Scientist: A tyrosine in this target, a bacterial AAA family ATPase, meets both a helix and the strand of our 65-residue minibinder.

The target sequence is: MKRIDSRKWEELHERSHGEAFLWIMTDRFVGGGLYILDEPEAALSPKRQLSMLTRMDELVREGSQLIIATHSPILMAYPNATIYELDQSGIHEVDYEDTEHYQITRDFLQQRGSFLRHLLKT

The starting binder is: MVDGYLVAAGGEGDEENSEYVKALEEAIEKSDDSKIAELFRELARLFKEKGEKGEEIPDAVFVFS

This is the structural model for those sequences.
């Protein structure tokens, strides 16, 4: 078995708090690895979150696997991912379009003025 | 030195699911965040069940609570 260093892992690690990421190398060969990230969007602008989608796709296409704890409707939109929710009944698969992350963000951005008038009641 | 790298050994049969479970268990051991540990523990349980059923684990997974 050959140890494989994932490319650019430290780049992602440096952009989060510098302490919260859990990183585990696996033996997926030839550019492959297992990336475990904890809310990586917390340190990323929306533009950088879009760039992260590109990087995620590059990693997956090269044989890497990703496990990402996230609340970002941008990251969750990655089409080749499966989304799981953990709630009081356990863990279950959810469709992106059924997540509150997507629905509330969509509704807010489409109708910002109306949404704010309702929320702020002034 | 603190563990900078972990090596997951490949195996036979349902080893891809076992690799995910082992990686999640190691992430749990390194985490000081009990919320993240709970997320990864439940995900590891799910992946173990999928392996027992012969179901594939996705290459990209998001999880939240």
């Amino acid at each position: 078995m050959k140890r494989i260093d994932s490319r650019k892992w430290e780049e992602l690690h440096e952009r989060s708090h510098g302490e919260a990421f859990l990183w585990i190398m696996t033996d997926r060969f030839v550019g492959g690895g297992l990336y475990i990230l904890d809310e990586p969007e917390a340190a990323l602008s929306p533009k950088r979150q879009l760039s992260m989608l590109t990087r995620m796709d590059e990693l997956v296409r090269e044989g890497s696997q990703l496990i990402i704890a996230t609340h970002s409707p941008i990251l969750m939109a990655y089409p080749n991912a499966t989304i799981y929710e953990l709630d009081q009944s356990g863990i279950h698969e959810v469709d992106y379009e059924d997540t509150e992350h997507y629905q509330i963000t969509r509704d807010f951005l489409q109708q910002r003025g109306s949404f704010l008038r309702h929320l702020l009641k002034t | 030195m603190v563990d900078g790298y972990l090596v997951a050994a490949g195996g036979e049969g349902d080893e891809e699911n076992s690799e995910y479970v082992k990686a999640l268990e190691e992430a749990i051991e390194k985490s000081d965040d009990s919320k993240i540990a709970e997320l990864f523990r439940e995900l590891a349980r799910l992946f173990k069940e999928k392996g027992e059923k012969g179901e594939e684990i996705p290459d990209a997974v998001f999880v939240f609570s």

How do they fit together?

Colleague: That tyrosine is target Y84. The binder's strand, A60 to F64, hydrogen-bonds to the target backbone on both sides, along L66 to T70 and T82 to L86, while two binder helices lie against neighbouring side chains. All structures and binding effects here are computed, not measured.

Scientist: What do Y5E and A8L do in the first round?

Colleague: Predicted affinity rises, making this the current lead. Both sit in the binder's opening loop, where Y5 grazes target W23 and A8 rests on target T26. Neither replacement holds a lasting contact, and the pose moves, so the contacts don't explain the gain.

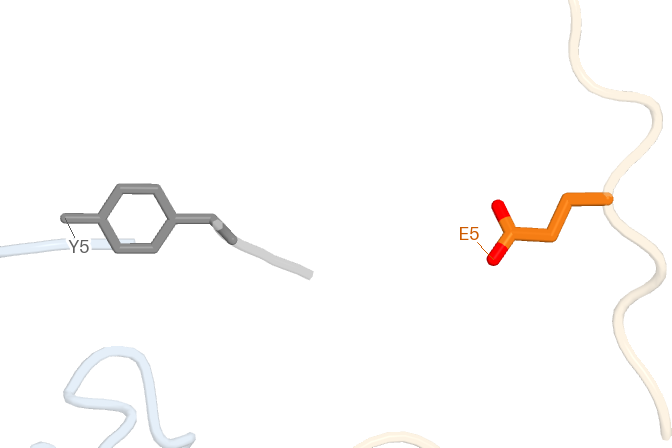
Close-up of Y5E with the old binder laid onto the new pose, the old side chain gray and the new one orange; target residues, blue in other close-ups, are too distant to appear. Each close-up shows one of several predicted models, with close polar atoms joined by dashes; a bond that most other predictions lack is treated as absent in the text.

Scientist: What about K30Q with F64L?

Colleague: That design ranks lower, so the current lead stays. Binder position 30, in the first helix, touches target W23 either way. At the strand's end, leucine keeps the backbone bonds but gives up target H71 and V94 while picking up T70. It may fill that pocket less well than an aromatic ring, though the two mutations aren't separated.

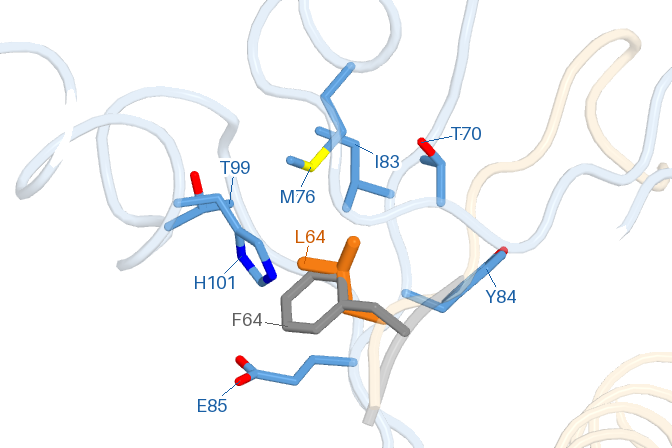
F64L among target residues including T70, M76, I83 and H101.

Scientist: And A60R with V61I, both in the strand?

Colleague: Computed binding goes down, and neither is kept. Arginine trades alanine's contact with target L66 for V60 and a backbone hydrogen bond to Q65, while isoleucine adds target I67. But the binder shifts, and its D59 loses a backbone bond to target L66. Perhaps the extra bulk disturbs the strand pairing.

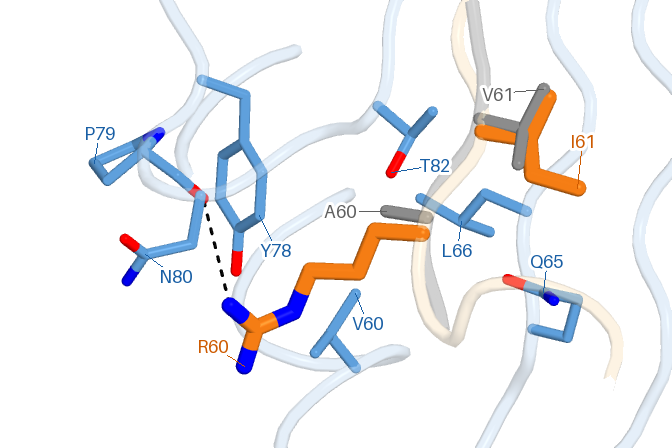
A60R and V61I with target residues including V60, Q65, L66 and Y78.

Scientist: How do E26K and F64V fare?

Colleague: The predicted effect is negative, so both are dropped. In the first helix, lysine loses glutamate's faint touch on target W23. Valine preserves the strand's backbone bonds but no longer reaches target H71, V94 or T99, and the pose changes. An underfilled pocket is a plausible cause, although E26K may contribute.

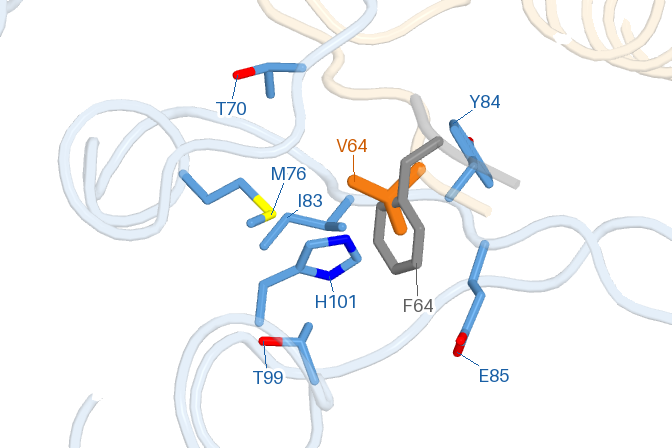
F64V beside target M76, I83, E85, T99 and H101.

Scientist: What happens with D59F and F64W?

Colleague: Predicted affinity falls sharply, and the current lead stands. Binder D59, in the loop before the strand, normally pairs with the backbone of target L66, and binder F64 sits against target M76, I83 and H101. The mutant cannot be placed reliably, so its contacts are unknown. Tryptophan may be too large, but either mutation could be responsible.

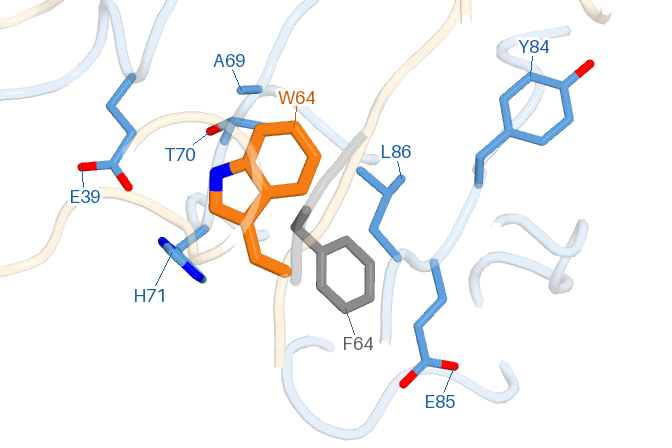
F64W with target residues including T70, H71, Y84 and L86.

Scientist: What of Y20R and I36L, one in each helix?

Colleague: This design is predicted to bind better and becomes the current lead. Binder Y20 lies against target R28, L34 and Q65, hydrogen-bonding to the last; arginine lies against F29 and Q65. Its long, positively charged side chain may suit the aromatic ring. Binder position 36 touches target D38 before and after, but neither mutation can take sole credit.

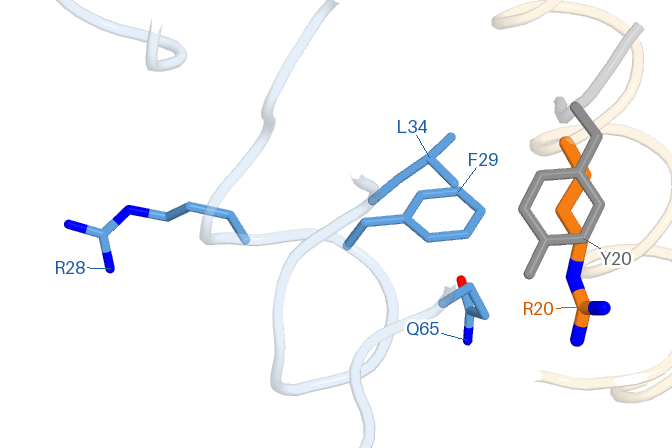
Y20R near target R28, F29, L34 and Q65.

Scientist: And S65N alone?

Colleague: Computed binding goes up, so it is carried forward. The binder's terminal residue leans on target L86 as either serine or asparagine. Elsewhere, binder F40 gains target A69, and binder F64 recovers target T99, lost in the previous round. The larger polar side chain may help settle the end of the strand.

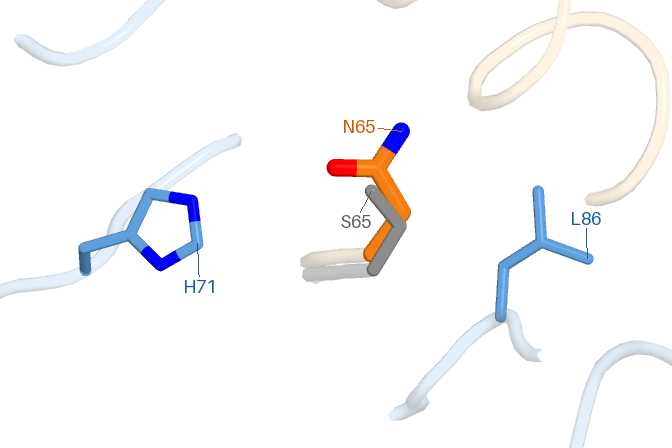
S65N beside target H71 and L86.

Scientist: What does F64I do?

Colleague: It ranks far lower and is discarded. Isoleucine keeps the backbone bonds to target Y84 and L86 and still touches M76, I83, E85 and H101, but loses H71, V94 and T99. With only one mutation in this round, the cost belongs to position 64. Being hydrophobic is apparently not enough without the reach of a flat ring.

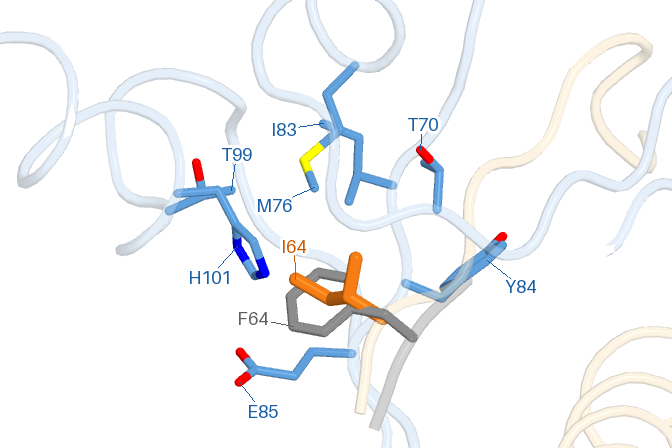
F64I among target M76, I83, E85, T99 and H101.

Scientist: How about L6I with E12N?

Colleague: Predicted affinity is essentially unchanged, and the current lead remains. Both are in the binder's opening loop. L6 only brushes target L34, and isoleucine makes no stable contact; position 12 makes none in either form. The pose moves, but these side chains seem to contribute little.

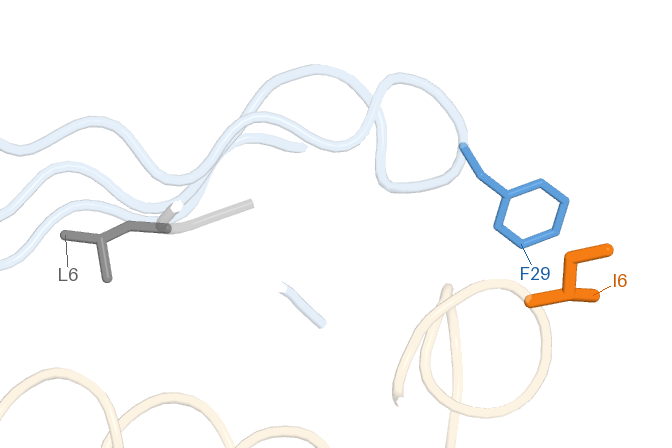
L6I near target F29, with the old binder laid onto the new pose.

Scientist: And L39M with F62D?

Colleague: The pair is predicted to bind worse, so neither stays. Methionine in the second helix keeps leucine's contact with target L86. In the strand, binder F62 nestles among target M56, I68, T70, L75, M76, Y78, A81 and I83, whereas aspartate retains only T70, I83 and the backbone bonds. A short, charged group in that largely hydrophobic pocket is the likelier cause, though it isn't tested alone.

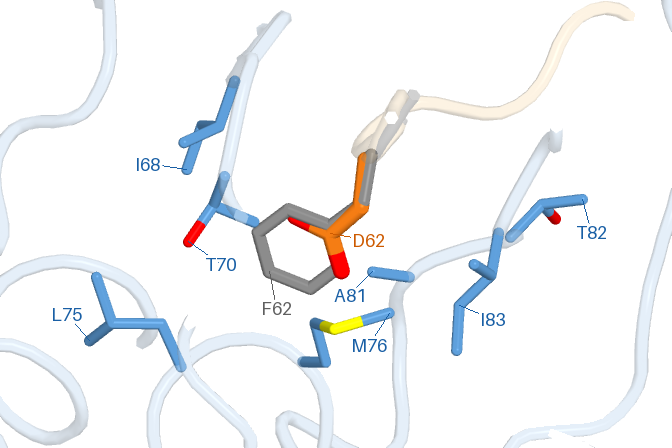
F62D with target residues including I68, T70, L75, M76 and I83.

Scientist: What comes of P58S and D59R, just before the strand?

Colleague: The predicted effect is positive, and both join the current lead. Proline rests on target T82; serine instead hydrogen-bonds to the backbone of target N80. Arginine keeps the backbone pairing with target L66 and adds packing against F29 and V60. Both new residues also bond through their backbones to target Q65, and in the shifted pose the first helix gains contacts. Removing proline frees a backbone NH, which may help, but the credit can't be divided.

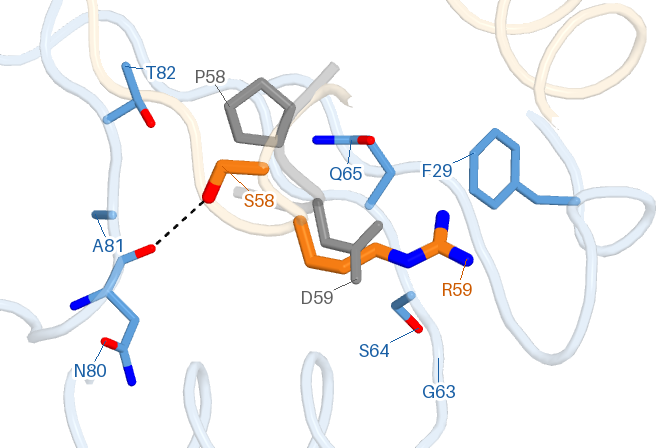
P58S and D59R with target residues including F29, Q65, N80 and T82.

Scientist: How does F64I do on this new lead?

Colleague: Predicted affinity falls, so phenylalanine stays. This time isoleucine holds target T99, but it still misses H71 and V94, and binder S58 loses its bond to target N80. The penalty is smaller than before, yet it again suggests that the pocket prefers the ring.

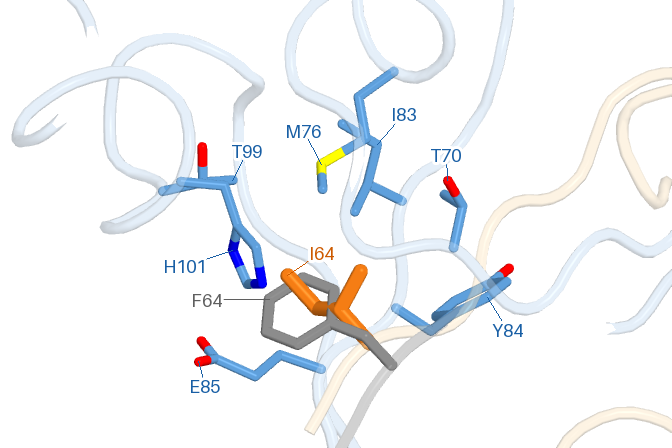
F64I beside target M76, I83, T99 and H101.

Scientist: And G13F together with F64I?

Colleague: That combination ranks lower and is set aside. Binder position 13, in the first helix, has no persistent target contact as glycine or phenylalanine. Isoleucine again lets go of target H71 and V94, and a ring added away from the interface doesn't appear to compensate.

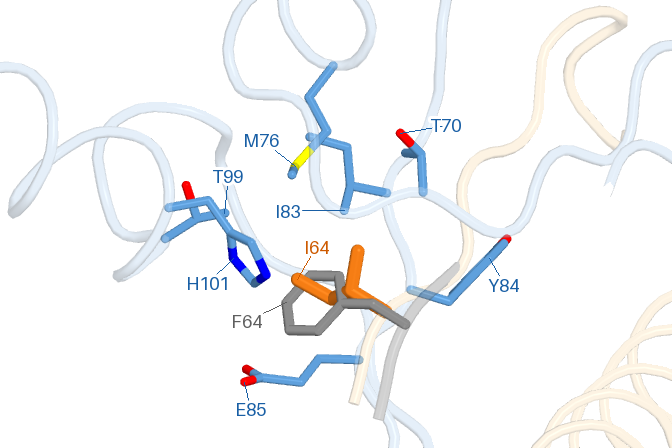
F64I with target residues including I83, Y84, E85 and H101.

Scientist: What about the loop mutations D32S and I57D?

Colleague: Computed binding goes down steeply, leaving the current lead in place. Binder position 32 has no regular target partner either way, and I57 merely skims target Q65, which aspartate doesn't hold. Those contacts hardly explain so large a drop. Binder A27, F40 and R59 lose target I36, A69 and F29 respectively, so the effect may be indirect, perhaps through the binder's own packing.

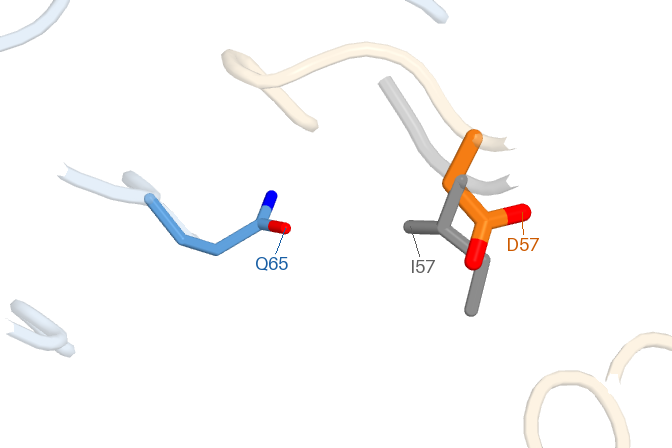
I57D near target Q65.

Scientist: What does E42K do in the second helix?

Colleague: The predicted effect is strongly negative, and glutamate is retained. It lies against target L86 and I91, while lysine keeps only L86. The binder shifts, its E16 leaving target F29 and its L24 and A27 leaving target I36. A new salt bridge between binder E26 and target R28 evidently doesn't make up for this. Reversing the charge may change how the helices sit.

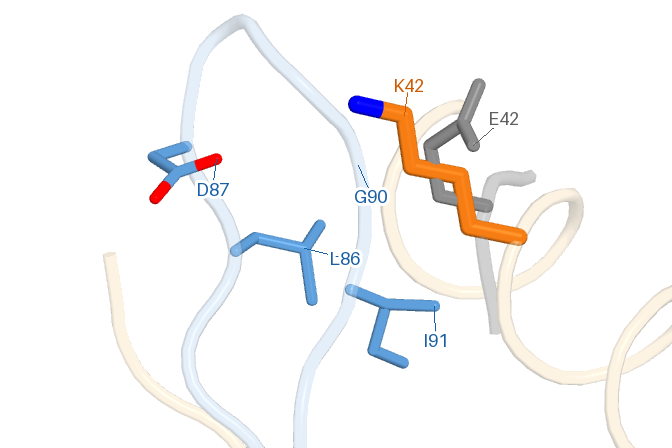
E42K beside target L86, D87, G90 and I91.

Scientist: And R20Y with E38Y?

Colleague: This design is predicted to bind much worse, and both are rejected. The restored tyrosine at binder position 20 keeps the hydrogen bond to target Q65 but exchanges F29 for L34. Position 38, in the second helix, touches target L86 either way. The pose moves, and binder E16 also loses target F29. That fits a preference for arginine at 20, although this position never changes alone.

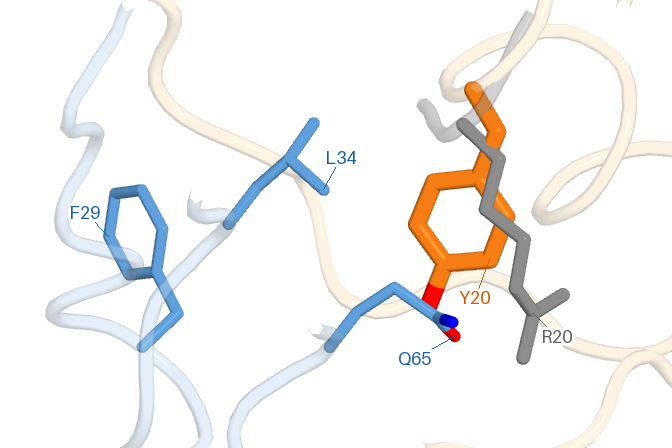
R20Y near target F29, L34 and Q65.

Scientist: Which design comes out best overall?

Colleague: The one carrying Y5E, A8L, Y20R, I36L, P58S, D59R and S65N. It ranks far higher than the start, and its interface is predicted with confidence.

Its sequence is: MVDGELVLAGGEGDEENSERVKALEEAIEKSDDSKLAELFRELARLFKEKGEKGEEISRAVFVFN

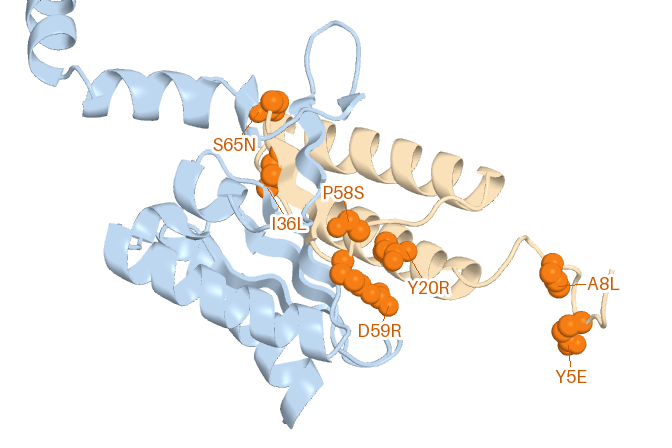
The whole final complex, with the target pale blue, the binder pale orange and the side chains that differ from the start as orange spheres.

Scientist: So what does this target want from a binder?

Colleague: The predictions favor a strand paired with the target backbone on both sides and carrying two phenylalanines: binder F62 in the hydrophobic pocket around target I68, L75 and M76, and binder F64 reaching target H71 and V94. Hydrophobic helix faces complete the modelled interface, with binder L24, F40 and F47 over target I36 and I67, and binder L43 and L46 on target Y84 and I91, though no mutation tests those positions.

Around that core, they favor binder E42 beside target L86 and I91, and asparagine at binder position 65. From paired mutations, they also favor arginines at binder positions 20 and 59 against target F29, and a serine at 58 that can hydrogen-bond to target N80.

They argue most directly against isoleucine at binder position 64 and lysine at 42. With less certainty about the individual cause, they also disfavor leucine, valine or tryptophan at 64, aspartate at 57 or 62, and added bulk at 60 and 61.